Designing a minibinder against a Propionibacteriaceae thioesterase family protein

The binder covers a surface made mostly of loops and helix on a thioesterase family protein from Propionibacteriaceae. This surface mixes hydrophobic and charged side chains and includes the target's proline-rich C-terminal tail. The binder is a 63-residue protein with four strands and one helix.

Target sequence: MAPFRAHNDMVWDGEVVRCATMAHHANLGGGIHGGVLAAMLDAVMGGNVILGLPADKMAVTSSMTVNYLRAGRIGDTLVASAVVRKLGRSLAYADGTVTVEGSDDPVATATGVFAIIRRPTPDPLVRF

Starting binder sequence: IINGKIYAGTEKEVEDFVAKLKAEGAEIVKQSTSKKDEKTIYVSVFARLDFVVTDYVFWIALN

In silico complex, binder last:
């Protein structure tokens, strides 16, 4: 699990990213910090893009636009889902949506563009 | 976006690692192989354990 997602209680199950929100996810107003929503959207879109790639390729986020639609509440479990719109040769395009578990109403949405690059060759001295 | 570590190893070591994951109760969500050139193979494995998917990428040098 990626260290950033683990530190922020974000779990990817191969389809969606979940976050059981707690006090440390709060913004100054007591709602869910926008950075949490953005991180979930980046993770779910990137994860779904990478699932579609050959083993020698990886993806890095080039750009992401987030729309914050409604406040979530601390204590809610957030669910981020994605649709890969295009998996091109050098760029991938995905859409993402965050909802509260059990609700269809979006808390946030995003569009993302991902650069598809070759994985680096590891140092031969780093062994399995 | 940085996903998983790249591990250098052999095809047998990847097979043994995957078998160990399965023995620990993991489900293999996806496994794919890409030949980069005549001497280099990448293998990616996405394994789900306890509702969490972890990605593993292996770099295999062929002689």
């Amino acid at each position: 699990m990626a260290p950033f997602r683990a530190h922020n209680d974000m779990v990817w199950d191969g389809e969606v990213v979940r976050c059981a929100t707690m006090a440390h996810h709060a913004n100054l107003g007591g709602g869910i910090h926008g950075g949490v929503l953005a991180a979930m959207l980046d993770a779910v879109m990137g994860g779904n893009v990478i699932l579609g790639l050959p083993a020698d390729k990886m993806a890095v986020t080039s750009s992401m636009t987030v729309n914050y639609l409604r406040a979530g509440r601390i204590g809610d479990t957030l669910v981020a889902s994605a649709v890969v719109r295009k998996l091109g040769r050098s760029l991938a395009y995905a859409d993402g949506t965050v909802t509260v578990e059990g609700s269809d109403d979006p808390v946030a949405t995003a569009t993302g563009v991902f650069a598809i690059i070759r994985r680096p060759t590891p140092d031969p001295l780093v062994r399995f | 976006i940085i996903n998983g570590k790249i591990y250098a190893g052999t095809e047998k070591e990847v097979e043994d690692f995957v078998a160990k994951l399965k023995a620990e109760g993991a489900e293999i969500v996806k496994q794919s192989t890409s030949k980069k050139d005549e001497k280099t193979i990448y293998v990616s494995v996405f394994a789900r354990l306890d509702f969490v998917v972890t990605d593993y990428v292996f770099w295999i040098a062929l002689n």

The structures and effects on binding described here are computed, so they are plausible estimates rather than measurements. Each design adds mutations to the best one so far, called the working design, and is compared with it.

1. What happens when the binder takes K36Y in strand 2 and Y42V in strand 3? Result: The design scores far above the start and becomes the working design. Where Lys36 only grazes the target, Tyr36 lies against target Asp56, Arg118 and Thr121 and makes hydrogen bonds with Arg118 and the Arg119 backbone. Val42 keeps only the old tyrosine's contact with target Ala55, while binder Asp55 gains a salt bridge to target Arg119. A tyrosine may fit this region better from position 36, though neither mutation is tested alone.

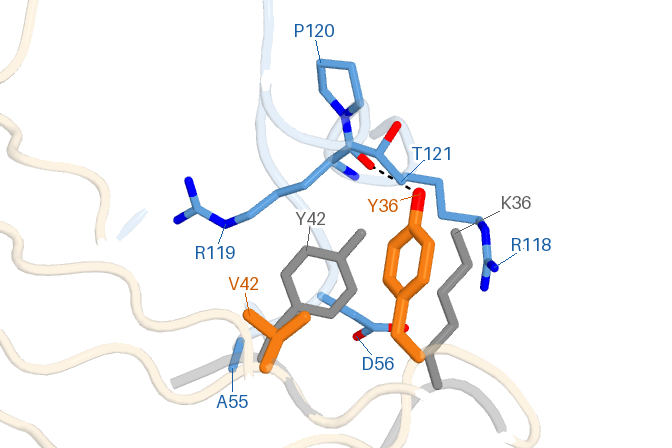
K36Y and Y42V near target Ala55, Asp56 and Arg118 to Thr121, with old side chains gray, new ones orange and target residues blue. Only one of the repeated predictions is pictured each time, with dashes for its possible hydrogen bonds; the discussion ignores those that don't recur across predictions.

2. How does V53I, in strand 4, fare? Result: It comes out behind in the prediction. Both valine and isoleucine pair with the backbone of target Trp12 and rest against Trp12, Asp13 and Gly14. Binder Ser34 loses its packing against target Ala55, but the local contacts do not explain the drop.

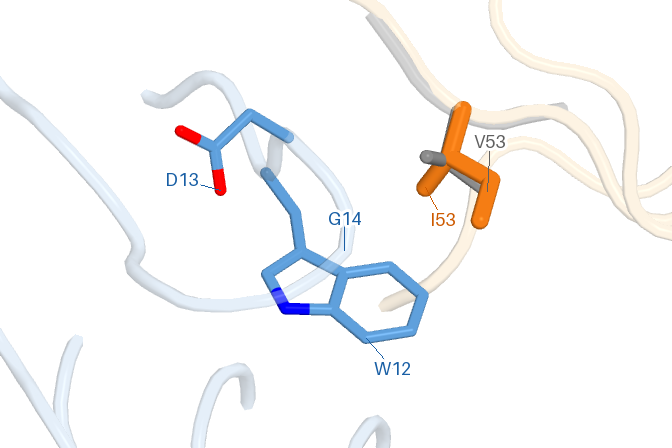
V53I beside target Trp12, Asp13 and Gly14.

3. What does F51G do in a binder loop? Result: It scores above the working design and is carried forward. Neither residue does more than brush target Val11, Trp12 and Asp13, so contacts offer no explanation. Glycine may let the loop turn more easily, or it may help to remove a large hydrophobic group with little to touch.

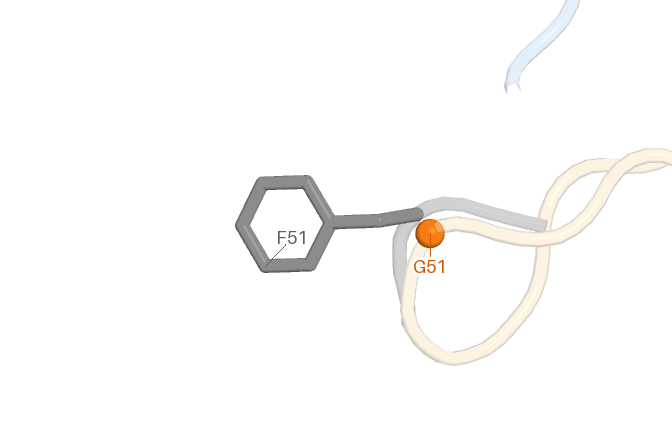
F51G, with no target residue close enough to be drawn.

4. What follows from combining Y36W and V53Q? Result: The pair scores below the working design. Trp36 covers much the same target patch but lacks tyrosine's side-chain hydrogen bonds to Arg118 and the Arg119 backbone. Gln53 keeps valine's contacts, yet binder Phe46 parts from target Trp12 and Ile50. Either the missing hydroxyl or the looser hydrophobic packing could be responsible.

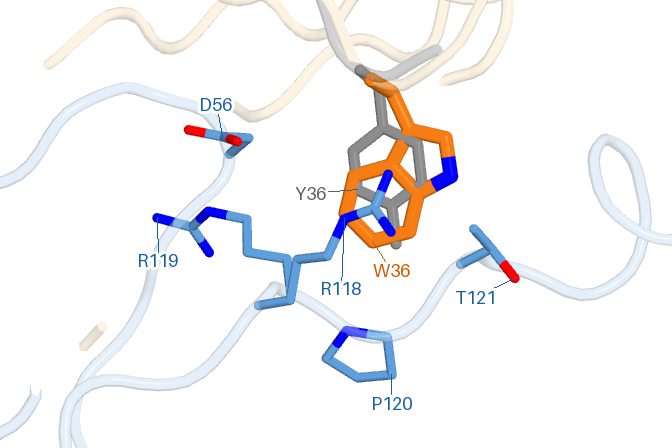
Y36W among target Asp56 and Arg118 to Thr121.

5. How does the binder respond to K30I in strand 2 with V57D in strand 4? Result: It falls far behind in the prediction and cannot be placed reliably on the target. In the working design, Lys30 hydrogen-bonds to the backbone of target Leu51 and Leu53, and Val57 touches target Arg119. Isoleucine cannot make those bonds, and aspartate may be costly to bury, but there are no trustworthy new contacts to check.

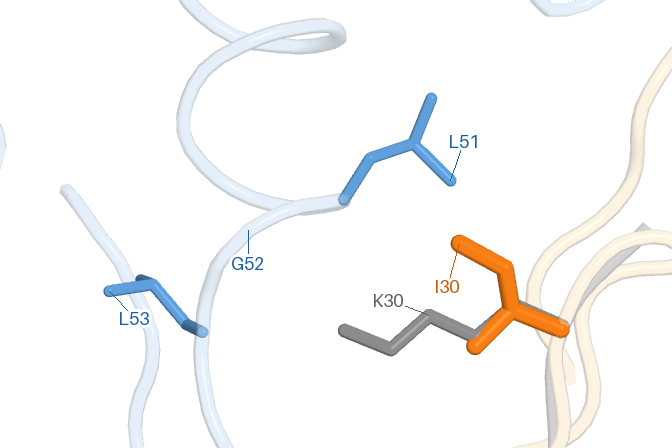
K30I near target Leu51, Gly52 and Leu53, with the variant laid onto the earlier design's pose.

6. What if K30I is paired with S32A, also in strand 2? Result: This design scores below the working design. Ile30 still touches target Leu51, but lysine's hydrogen bonds to the target backbone are gone. Binder position 32 makes little contact as either serine or alanine, which points to the lost lysine as the likelier cause without proving it.

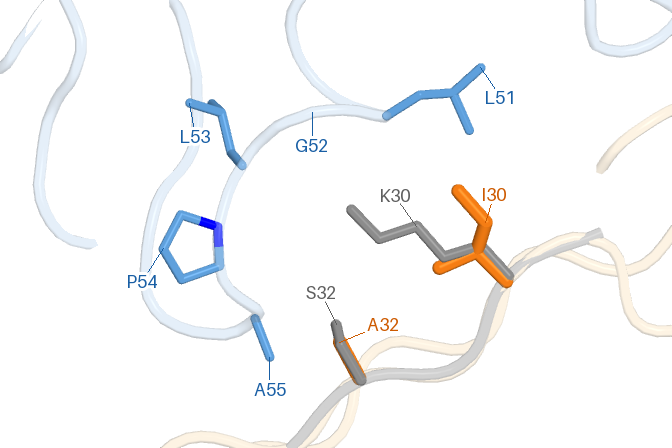
K30I and S32A along target Leu51 to Ala55.

7. Where do D37K in strand 2 and F46N in strand 3 leave the design? Result: It scores far below the working design. Phe46 sits against target Trp12, Ile50 and Leu51, whereas the smaller, polar asparagine reaches only Leu51. Binder position 37 hardly meets target Arg118 in either form. Uncovering the hydrophobic patch is the probable cost, although a positive charge near that arginine could add to it.

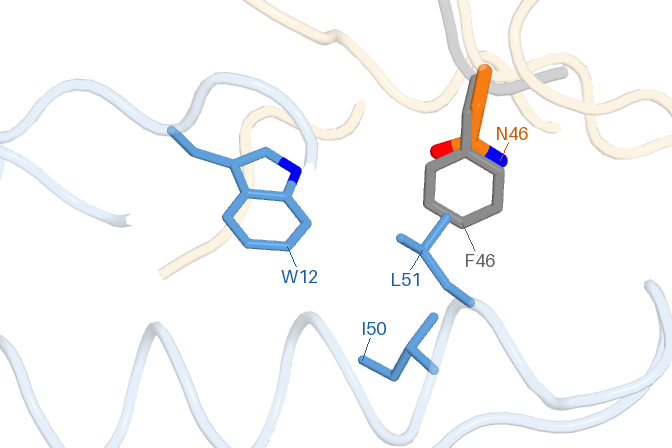
F46N facing target Trp12, Ile50 and Leu51.

8. What is the effect of I1L at the binder's N terminus? Result: The prediction is about level, and the working design stays. Leu1 trades isoleucine's contact with target Gly46 for one with Ala43, and its backbone hydrogen-bonds to target Arg5. This chain end seems able to settle in more than one way.

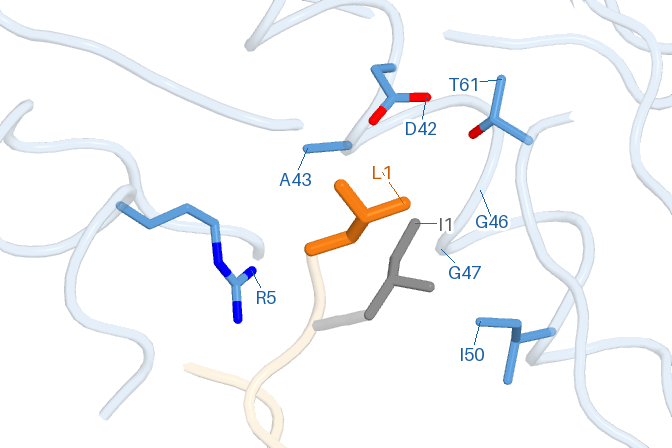
I1L with nearby target residues, including Arg5, Ala43 and Gly46.

9. How do S44L in strand 3 and V57Q in strand 4 perform together? Result: They score about the same as the working design and are not kept. Leu44 retains serine's contact with target Ala55 and adds Arg119, which Gln57 touches just as valine does. Binder Ser34 gains a hydrogen bond to the target Asp56 backbone, but binder Asp55 loses its salt bridge to Arg119. The gains and losses may cancel.

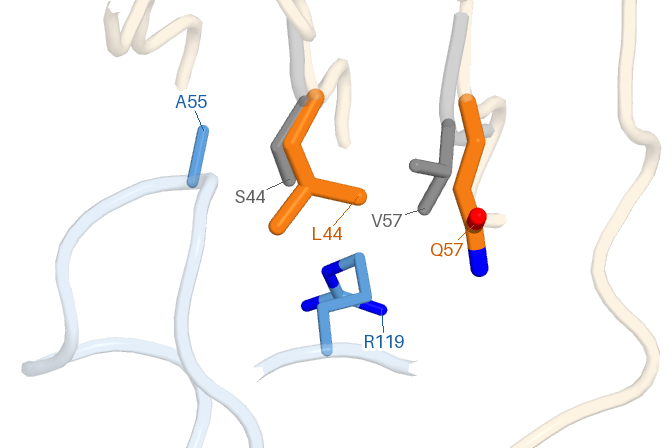
S44L and V57Q beside target Ala55 and Arg119.

10. What comes of I2Y in the N-terminal loop? Result: It comes out roughly even, so Ile2 stays. The isoleucine contacts target Trp12 and Ala43 and bonds through its backbone to target Arg5, while tyrosine leans on target Ile50 instead. One hydrophobic contact appears able to stand in for another here.

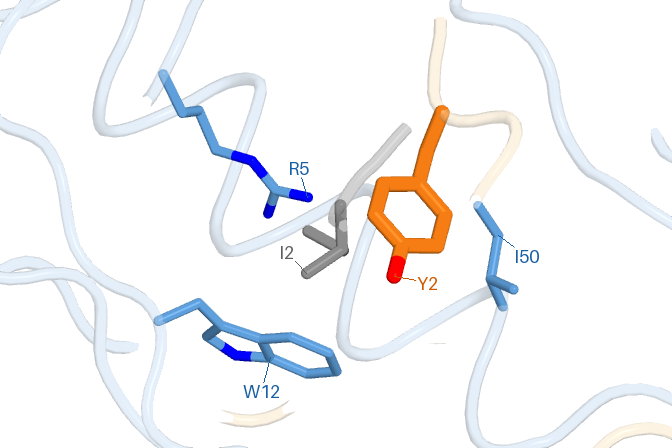
I2Y near target Arg5, Trp12 and Ile50, with the old binder laid onto the new pose.

11. How does V52E, in strand 4, compare? Result: It scores on a par with the working design and is not adopted. Glutamate touches target Val11 as valine does, perhaps using its carbon stem while leaving the charge in water.

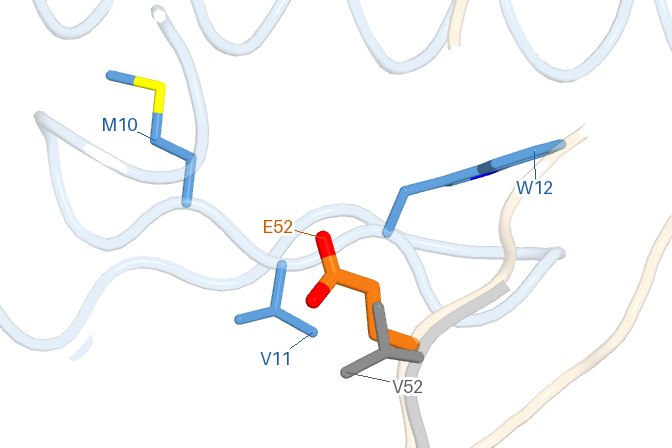
V52E next to target Met10, Val11 and Trp12.

12. What happens with G4E in strand 1 and G9A in the following loop? Result: The pair comes out ahead in the prediction and joins the working design. Neither glycine has a steady target contact. Now Glu4 forms a salt bridge with target Arg119, and Ala9 meets target Phe128. Binder Tyr7 also reaches target Val126, and the backbone of binder Ala8 hydrogen-bonds to target Arg127 and Phe128. Charge pairing and a closer fit to the tail may both contribute.

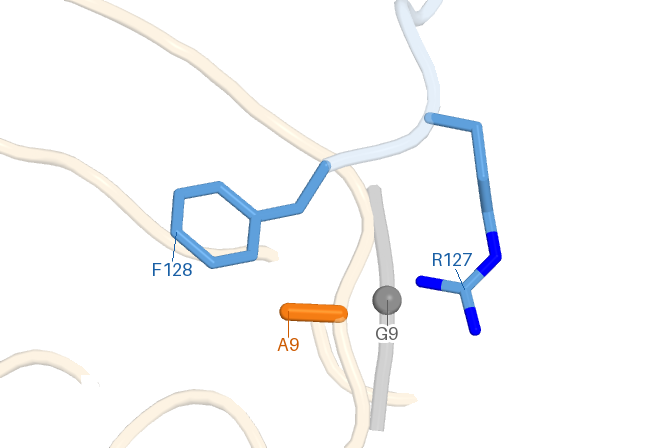
G9A beside target Arg127 and Phe128.

13. What do F17H in the helix and K30M do together? Result: The design scores below the working design. His17 loses phenylalanine's contact with target Phe128, and binder Tyr7 and Ala8 lose some of their contacts with the tail. Met30 only skims target Leu51 and cannot supply lysine's hydrogen bonds. A new bond from binder Ser32 to the target Ala55 backbone apparently does not make up for these losses.

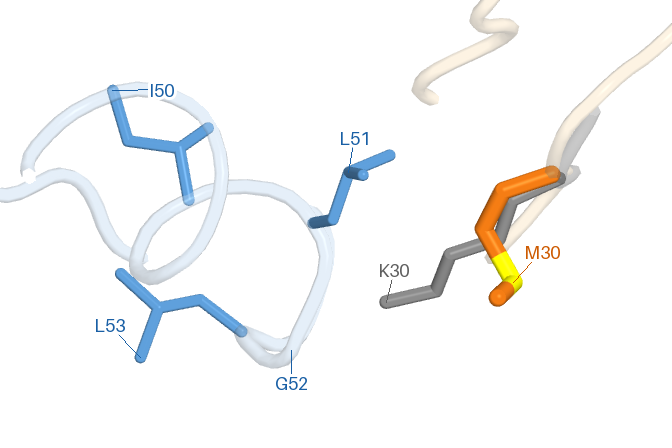
K30M near target Ile50 to Leu53.

14. How does the combination of I2F and V42I fare? Result: It comes out neither ahead nor behind and is set aside. In the current working design Ile2 touches target Trp12, Gly47 and Ile50, of which Phe2 keeps only Trp12. Ile42 adds target Asp56 to valine's contact with Ala55, while binder Tyr36 stops packing against Asp56. The added bulk seems mostly to redistribute contacts.

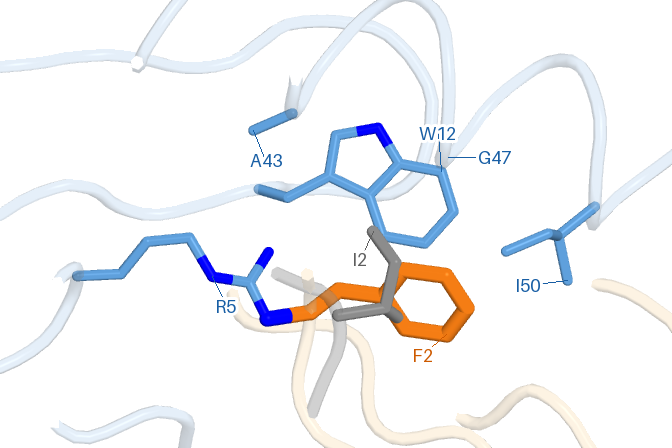
I2F among target Arg5, Trp12, Ala43, Gly47 and Ile50.

15. What is the outcome of E13K in the helix with S32K? Result: The prediction puts it behind the working design. Lys13 gives up glutamate's salt bridge to target Arg127. Lys32 reaches much farther than serine and hydrogen-bonds to the backbone of target Ile50, Leu51 and Leu53, but binder Lys30 loses its own bond to Leu53. The broken charge pair, competition between neighboring lysines, or both may outweigh the new bonds.

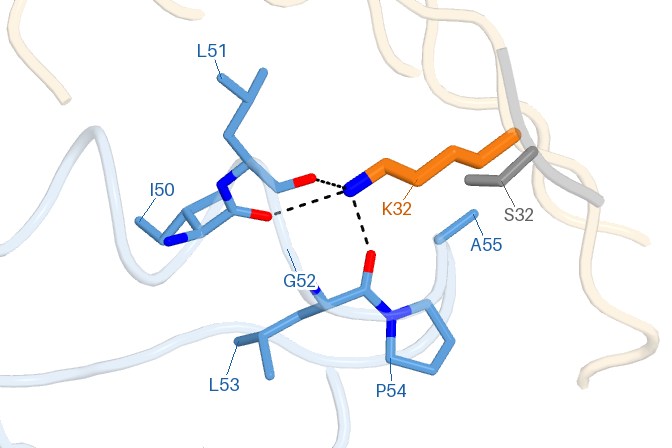
S32K along target Ile50 to Ala55.

16. Where does a design with I2E and K30L stand? Result: It scores below the working design. Glu2 leaves isoleucine's site at target Trp12, Gly47 and Ile50 and makes only glancing contact with target Ala2 and Arg5. Leu30 touches target Leu51 without lysine's hydrogen bonds. Both mutations plausibly hurt, one by adding charge at a nonpolar site and the other by removing a hydrogen-bond donor.

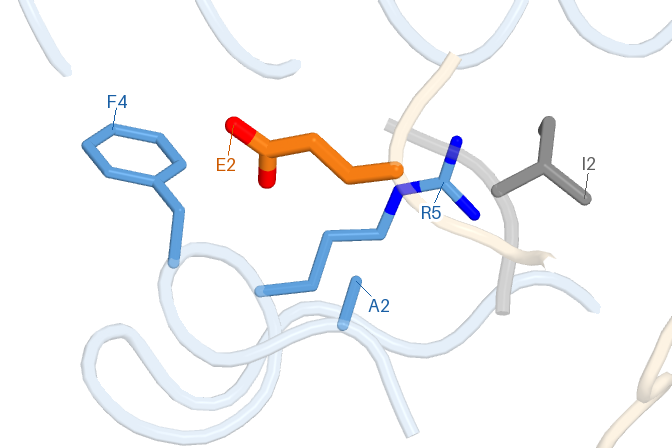
I2E near target Ala2, Phe4 and Arg5, with the old binder laid onto the new pose.

17. What does Y36P do on its own? Result: It comes out behind in the prediction. Proline keeps the contact with target Asp56 but loses the packing against Arg118 and Thr121 and the hydrogen bonds to Arg118 and Arg119. It has neither tyrosine's reach and hydroxyl nor a backbone NH, which probably accounts for the drop.

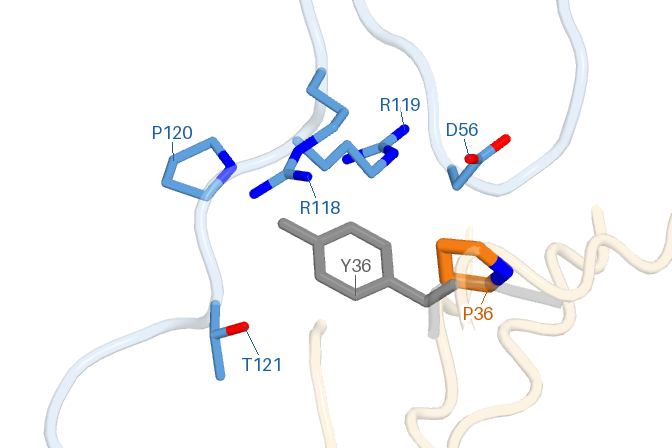
Y36P beside target Asp56 and Arg118 to Thr121.

18. How does V53L compare with the working design? Result: The two score about alike, and valine stays. Leucine preserves the backbone pairing with target Trp12 and the contacts with Trp12, Asp13 and Gly14, though some packing elsewhere lapses, including binder Phe46 against Trp12. Since leucine is tolerated, size alone cannot explain why isoleucine scores lower here.

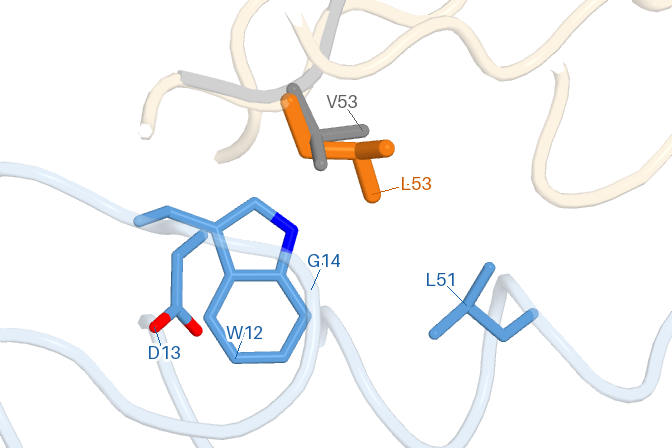
V53L with target Trp12, Asp13, Gly14 and Leu51.

19. What follows from R48K in strand 3 and D55E in strand 4? Result: The prediction is essentially unchanged, and the pair is not kept. Lys48 retains arginine's hydrogen bond to the target Asp13 backbone and adds some packing there, while Glu55 maintains the salt bridge to target Arg119. Preserving each side chain's charge and bonding ability appears sufficient.

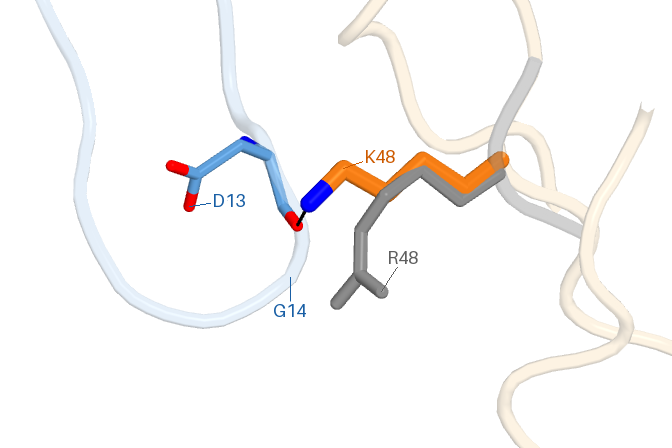
R48K beside target Asp13 and Gly14.

The best design overall is design 12, which carries G4E, G9A, K36Y, Y42V and F51G. It scores far above the start, and its interface is predicted with confidence.

Final binder sequence: IINEKIYAATEKEVEDFVAKLKAEGAEIVKQSTSKYDEKTIVVSVFARLDGVVTDYVFWIALN

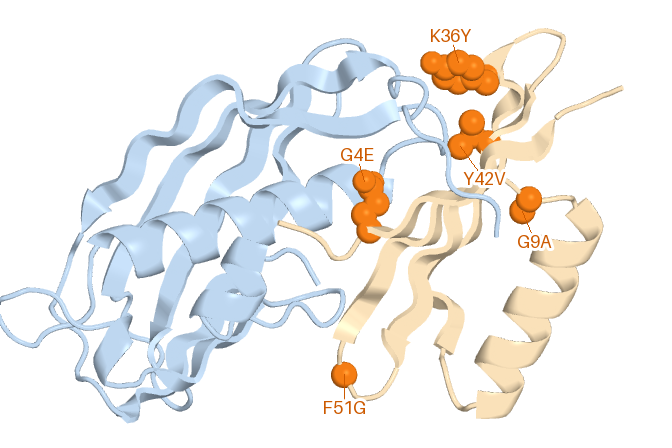
The whole final complex, with the target pale blue, the binder pale orange and side chains that differ from the start as orange spheres.

Along the target's C-terminal stretch, the predictions favor a binder with tyrosine at 36, which both packs and hydrogen-bonds around target Arg118, together with valine or isoleucine at 42. They favor acidic side chains at binder positions 4 and 55 for target Arg119, and at 13 for target Arg127. Binder Tyr7, Ala9 and Phe17 supply nonpolar contacts to target Phe128, while the backbone of binder Ala8 pairs with the tail.

Around target Trp12, Ile50 and Leu51, the favored binder has phenylalanine at 46, a hydrophobic or aromatic residue at 2, and lysine at 30 to bond with the target backbone. Valine or leucine suits binder position 53, and glycine suits the loop at 51. Binder positions 1, 44, 48 and 52 tolerate the substitutions tried.

The predictions argue against proline at binder position 36 and isoleucine at 53. With less certainty, because the evidence comes from paired mutations, they also disfavor nonpolar residues at 30, a small polar residue at 46, acidic residues at 2 or 57, histidine at 17, tryptophan at 36 with glutamine at 53, and lysines at 13 and 32.